The site on this arsenate reductase (glutaredoxin) from Cytophagia posed a mixed chemical problem. Its largely helical surface set nonpolar side chains among glutamates and an aspartate, so a binder had to cover the greasy patches without stranding nearby charges away from water.

Target sequence: MITIYGIPACNTMKKAFDFLKNQSVSYEFHDYKKKSISPETLSLFLEKLGPATVLNKNGSTYKQLDDDTKKSLENPDSLFEFLQQKTSAIKRPILVDGERILAGFDEEKMHAWLNK

Starting nanobody sequence: EVQLVESGGGLVQPGGSLRLSCAASGFTFSSSIMGWFRQAPGQEREFVAWISKSNGNTYYSDSAKGRFTISRDNAKNTVYLQMNSLKPEDTGVYFCAKYDISKSSFRLTYSWGQGTQVTVSS

The two are predicted to dock like this:
Amino acid sequence: MITIYGIPACNTMKKAFDFLKNQSVSYEFHDYKKKSISPETLSLFLEKLGPATVLNKNGSTYKQLDDDTKKSLENPDSLFEFLQQKTSAIKRPILVDGERILAGFDEEKMHAWLNK
Amino acid sequence: EVQLVESGGGLVQPGGSLRLSCAASGFTFSSSIMGWFRQAPGQEREFVAWISKSNGNTYYSDSAKGRFTISRDNAKNTVYLQMNSLKPEDTGVYFCAKYDISKSSFRLTYSWGQGTQVTVSS
């Protein structure tokens, strides 16, 4: 079972949903804003993808932080807690299927990932 | 050495309430994510609730949401689970958990207590 993580009101997420539907792929959607993120799931993201991929530095949630707070996010414990509290700062979409994980939307990468 | 000691379990009728406590020692409690899990006989241990290092960031399983409340008292190194409107399907051993997240890899492991039995008679 494939689970797609993100926020539904995002253009990149809409593209991902449309692509999965066009490929007739069954999936469950996990809405960060409604369900938060479990420590288990966040641990998986950070372990498999790394903090540089998981932390969305391009969004307003990160950009609004002062410089001292941004520096503090280099500390693993601080980063983990921040992402749990501010799930809008987590990369989206992220797709999980068992042990397999894919971050972001790119049609060629997603097609290859789905057919492995 | 991490030590977690649960208490407050017992026998209760459907619709009743229990408050579980977990006394923690051997680590910096105020900096740790804590949780409650439960296990019925012949079943896998299942998630009930977790709480971040503050009382403001909590999450519940679907079966616990609306009936159970996780809280913590960092001065007493204790995490609590208030269970209301108990049902027979809530019967099981309830385990306190400390979430151990590797600083180098972010891999999650758990430290567990010995558990406390909760029995809800039908």

All structures and binding outcomes here were in silico predictions, not measurements. Numbering runs sequentially along each chain, not by an antibody scheme.

The starting nanobody was the first working design. Its CDR3 lay across the target's Glu40 to Glu47 stretch and reached Pro76 and Phe80, while CDR1 also met Phe80 and CDR2 touched residues including Pro39, Glu81 and Gln84.

## Candidate 1: S105N

S105N on the binder left predicted binding about level with the working design. Serine and asparagine alike only grazed the target's Glu47 from CDR3, suggesting that neither contributed much. Contacts shifted elsewhere to no net benefit, and Ser105 stayed.

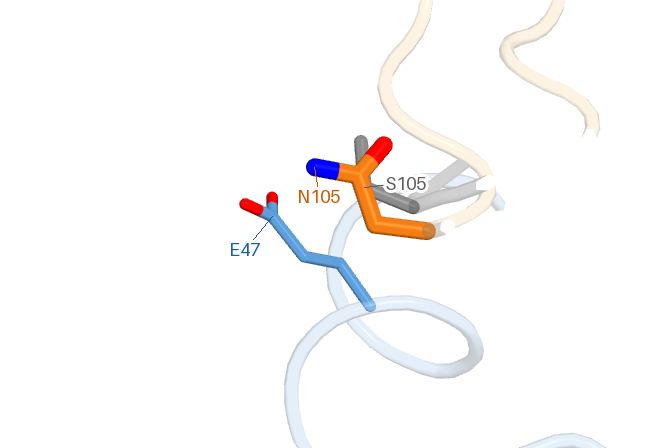
S105N beside target Glu47, with the old side chain gray, the new one orange and target residues blue. In every panel, a dashed line is a polar contact in that particular model; the description keeps to bonds found in a majority of the models.

## Candidate 2: Y99A and Y110D

With Y99A and Y110D in place, the binder was predicted to fall far short of the working design. Both CDR3 tyrosines had hydrogen-bonded to the target's Glu40, and the variant could not be placed reliably. Losing those donors while bringing an acid toward Glu40 was a plausible cause, though the effects were inseparable. Neither replacement was kept.

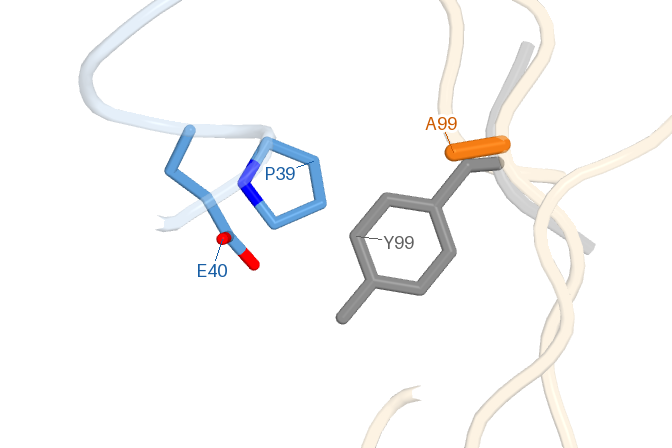
Y99A near target Pro39 and Glu40, with the variant laid onto the earlier design's pose.

## Candidate 3: N57A and Y99H

Given N57A and Y99H, the model expected diminished binding. In CDR2, position 57 made only marginal contact before and after. The binder's His99 still rested on the target's Pro39 but lost tyrosine's packing and hydrogen bond with Glu40, perhaps for lack of reach. The salt bridge from binder Lys103 to target Asp77 also went. Neither replacement could be blamed alone, and both were dropped.

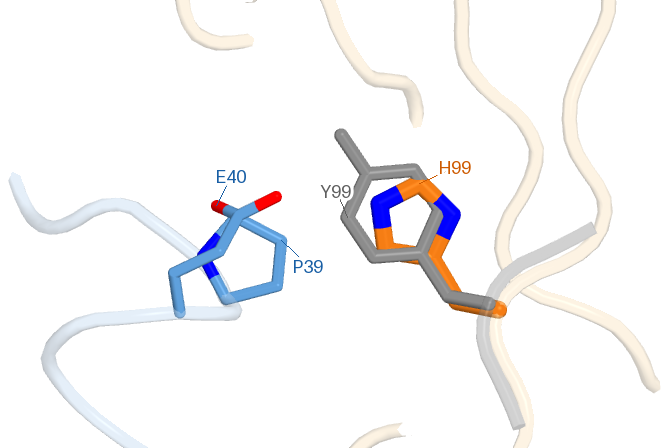
Y99H with target Pro39 and Glu40.

## Candidate 4: S105K

S105K sent predicted binding far below the working design and was discarded. Serine had merely brushed the target's Glu47, yet the lysine variant had no dependable bound structure. The contacts did not explain why.

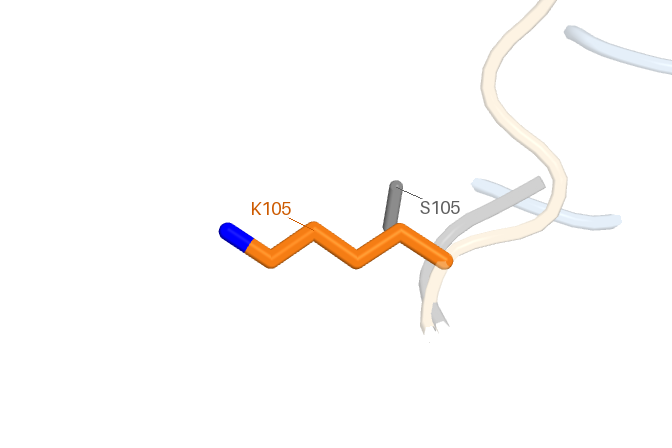
S105K, with no target residue close enough to be drawn.

## Candidate 5: I33L and F106D

With I33L and F106D, the modelled binder badly underperformed the working design, and its placement became uncertain. Ile33 in CDR1 had touched the target's Phe80, while Phe106 in CDR3 had nestled against the target's Leu46, Pro51 and Pro76. A carboxylate probably suited that nonpolar patch poorly, although I33L may have contributed. The pair was set aside.

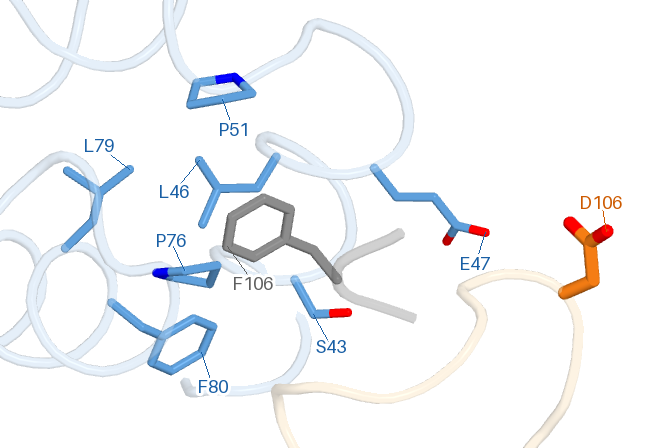
F106D laid onto the earlier design's pose, near target Leu46, Pro51, Pro76 and Leu79.

## Candidate 6: F106Y

Given F106Y, expected binding was essentially unaltered. Tyrosine preserved the nonpolar contacts and the backbone hydrogen bond to the target's Ser43, and also reached the target's Leu79. The patch apparently tolerated a hydroxyl on an aromatic ring without rewarding it, and Phe106 remained.

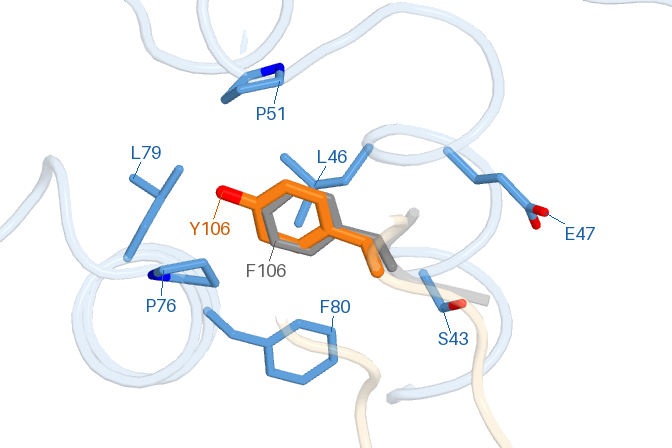
F106Y among target Ser43, Leu46, Pro51, Pro76 and Leu79.

## Candidate 7: F106S

F106S lowered predicted binding sharply and was rejected. No trustworthy pose emerged once the ring was gone. Serine was probably too small and polar to cover the target's Leu46, Pro51 and Pro76.

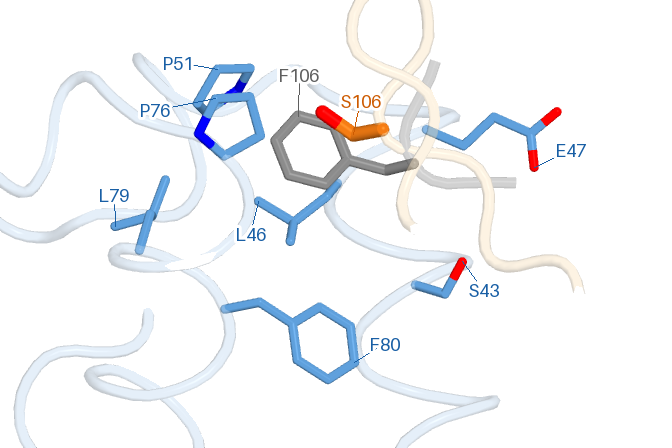
F106S with target Ser43, Leu46, Pro51, Pro76 and Leu79.

## Candidate 8: K53R and R107K

With K53R and R107K in place, the binder was predicted to outperform the working design. In CDR2, Arg53 kept lysine's packing and salt bridge with the target's Glu81. In CDR3, Lys107 stayed against the target's Glu47 but lost the salt bridge. Arginine's broad guanidinium group may have suited Glu81 better, but the contacts did not account for the gain. Both replacements were carried forward.

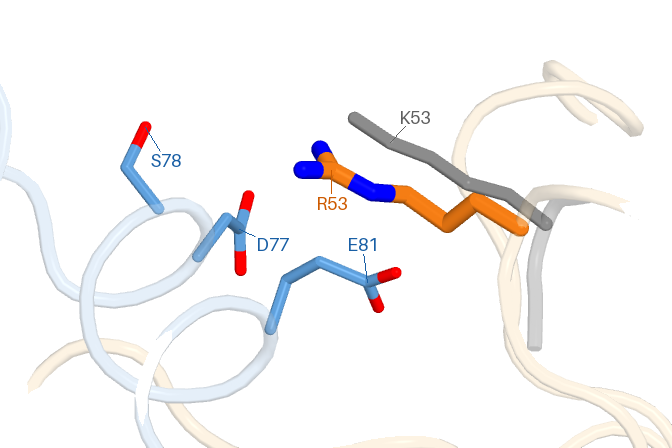
K53R near target Asp77, Ser78 and Glu81.

## Candidate 9: L108V

Given L108V, the model expected greatly diminished binding. This CDR3 position kept its backbone hydrogen bond to the target's Ser43, but valine leaned on that serine instead of the target's Pro39 and Glu40. The shorter, beta-branched side chain seemed unable to fill leucine's space, and Leu108 was retained.

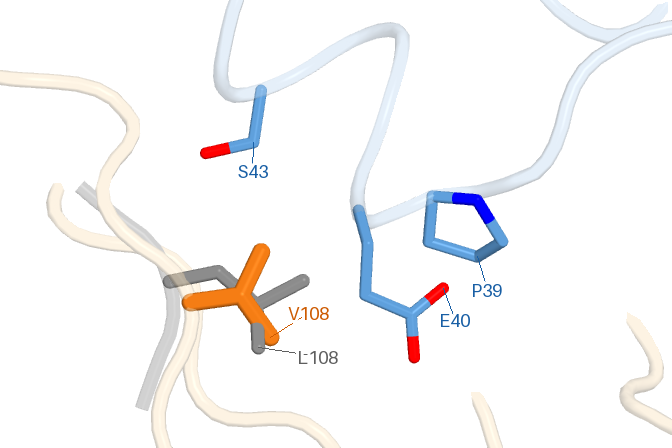
L108V beside target Pro39, Glu40 and Ser43.

## Candidate 10: N57E

N57E brought predicted binding down and was not adopted. The binder's Asn57 had hydrogen-bonded to the backbone of the target's Gln84, whereas glutamate only skimmed the target's Ser36 and Gln84. Trading an amide donor for a negative charge near an acidic surface was the likely cost.

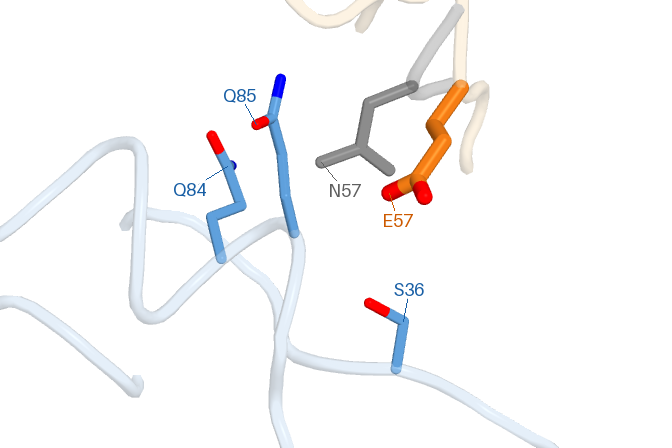
N57E with target Ser36, Gln84 and Gln85.

## Candidate 11: I101K

With I101K, the binder trailed far behind the working design in the prediction and found no reliable pose. Ile101 in CDR3 had lain against the target's Phe80, where burying a charge would probably be costly. Isoleucine stayed.

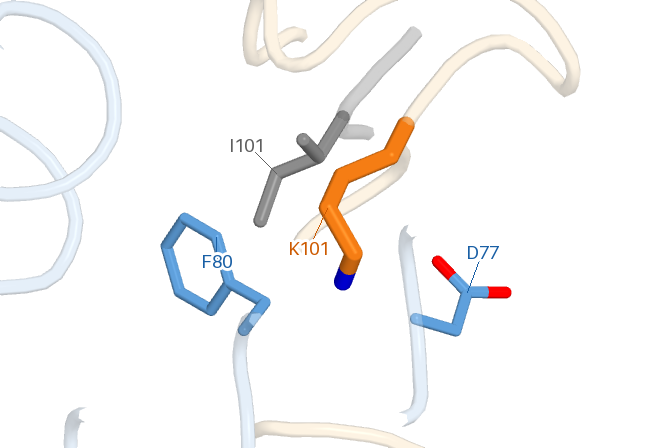
I101K near target Asp77 and Phe80.

## Candidate 12: I33M

Given I33M, expected binding improved, and this became the working design. Methionine kept the contact with the target's Phe80 and extended to its Glu81. The binder's Ser52 also met Glu81, and its Arg53 gained packing against target Asp77 and a hydrogen bond to target Ser78. The longer, flexible side chain may have helped CDR2 settle, outweighing some packing lost elsewhere.

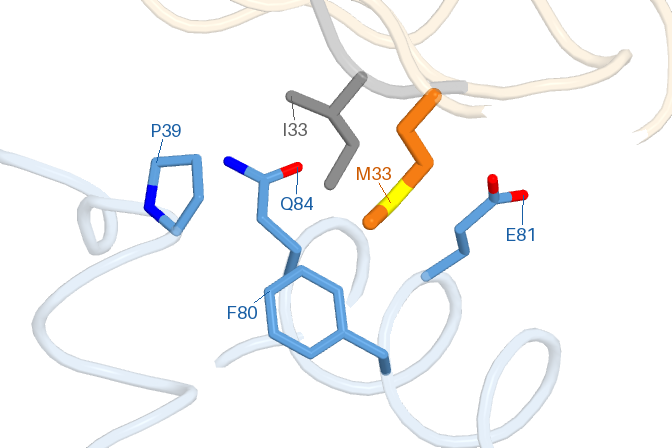
I33M among target Pro39, Phe80, Glu81 and Gln84.

## Candidate 13: K103R

K103R left predicted binding roughly flat. Either side chain at this CDR3 position rested on the target's Pro76, so the two long cations appeared interchangeable. Lys103 was kept.

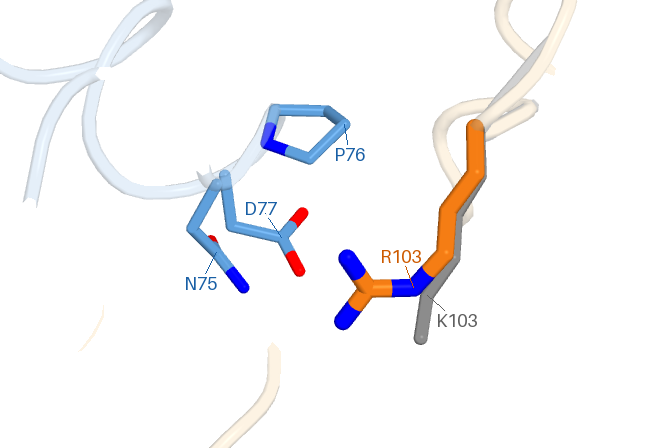
K103R beside target Asn75, Pro76 and Asp77.

## Candidate 14: I101L

With I101L in place, the modelled binder outperformed the working design and succeeded it. Leucine met the target's Phe80 as isoleucine had. The binder's Asn57 gained a hydrogen bond to the backbone of target Glu81, while binder Leu108 lost touch with Phe80. Moving the branch point outward may have improved the fit while preserving nonpolar character.

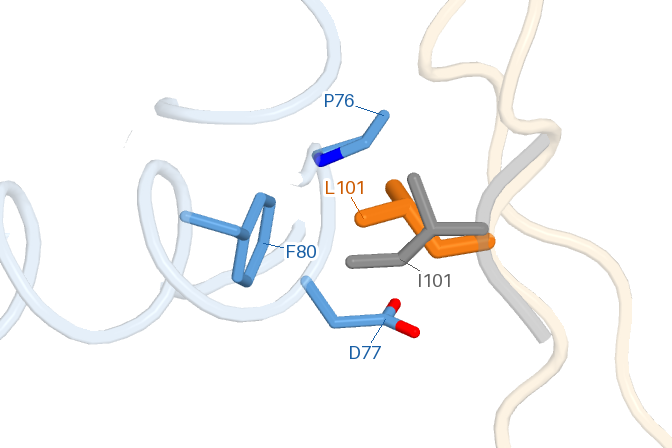
I101L with target Pro76, Asp77 and Phe80.

## Candidate 15: F106L

Given F106L, the model expected weaker binding, and Phe106 stayed. Leucine held the target's Ser43, Leu46, Pro51 and Pro76 but missed Leu79. Taken with the tolerated tyrosine and the much costlier serine, this suggested that the patch preferred the breadth of an aromatic ring.

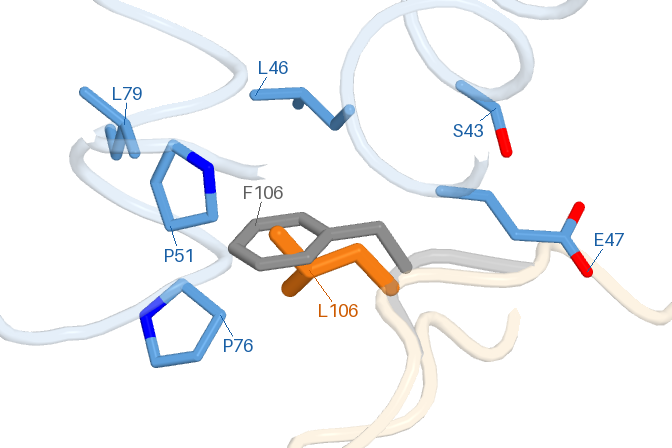
F106L near target Ser43, Leu46, Pro51, Pro76 and Leu79.

## Candidate 16: M33N and L108Y

M33N and L108Y together cut predicted binding steeply. The binder's Asn33 scarcely reached the target's Phe80, and its Tyr108 exchanged contact with target Glu40 for Phe80. CDR2 also lost hydrogen bonds to target Glu81. Polarity at 33, bulk at 108 or both could have been responsible, and neither replacement was kept.

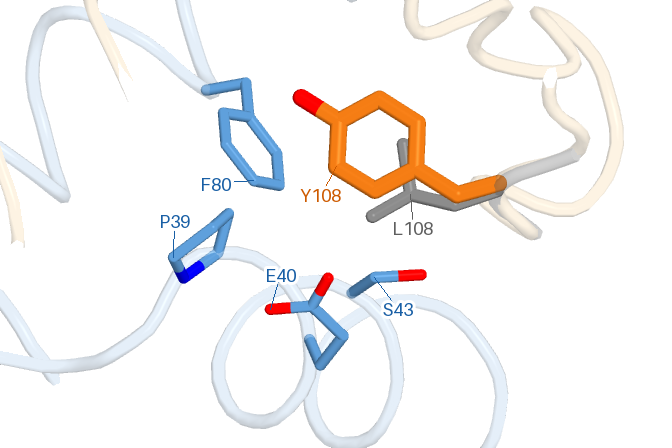
L108Y among target Pro39, Glu40, Ser43 and Phe80.

## Candidate 17: Y99R

With Y99R, the binder was predicted to underperform the working design by a wide margin. Arginine abandoned the target's Pro39 and Glu40 for a salt bridge with its Asp77 and packing against its Phe80, while binder Arg53 and Asn57 lost contacts. The new ion pair apparently could not repay those losses, and Tyr99 remained.

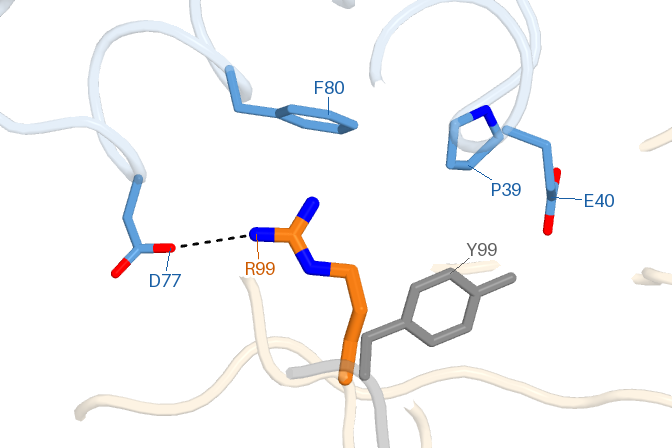
Y99R with target Pro39, Glu40, Asp77 and Phe80.

## Candidate 18: K107R

Given K107R, expected binding was about the same, and Lys107 stayed. The reversal restored the salt bridge to the target's Glu47, perhaps of little value because water competes for such charges. It also hinted that K53R had supplied the gain in candidate 8, though the surrounding sequence had since changed.

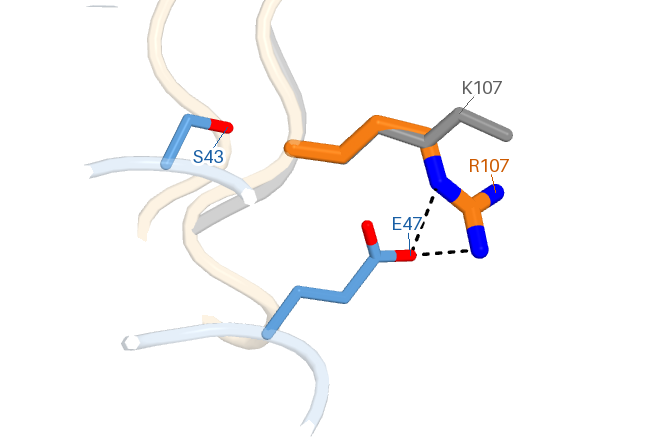
K107R beside target Ser43 and Glu47.

## The resulting design

The best design overall was candidate 14, carrying I33M, K53R, I101L and R107K. Its predicted binding was far better than that of the starting nanobody, and its interface was modelled with confidence.

Final sequence: EVQLVESGGGLVQPGGSLRLSCAASGFTFSSSMMGWFRQAPGQEREFVAWISRSNGNTYYSDSAKGRFTISRDNAKNTVYLQMNSLKPEDTGVYFCAKYDLSKSSFKLTYSWGQGTQVTVSS

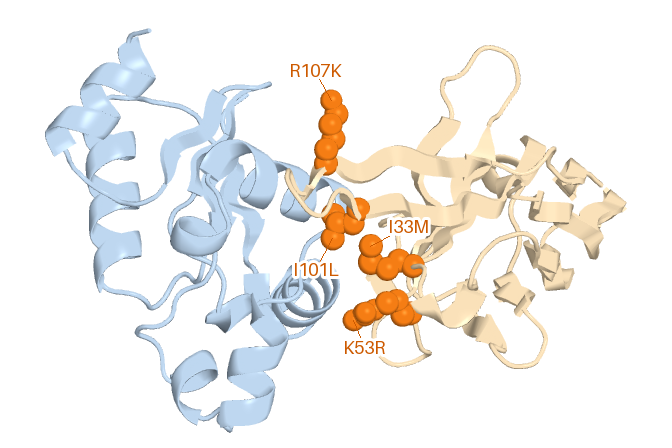
The whole final complex, with the target pale blue, the binder pale orange and side chains that differ from the start as orange spheres.

## What this target wanted

The predictions favored well-fitted nonpolar side chains on the binder: an aromatic ring at 106 against the target's Leu46, Pro51, Pro76 and Leu79, methionine at 33 and leucine at 101 against its Phe80, and leucine at 108 across its Pro39, Glu40 and Ser43. Around these they favored hydrogen-bond donors, with binder Tyr99 and Tyr110 facing target Glu40, and binder Asn57 and probably Arg53 facing target Glu81. Tyr110 was never tested alone. Lysine or arginine served about equally at binder positions 103 and 107.

On the binder, the predictions argued against shrinking 106 or 108, placing lysine at 101 or 105, and putting glutamate at 57 or arginine at 99. Despite the target's acidity, they favored preserving close packing and existing hydrogen bonds over simply adding positive charge or another salt bridge.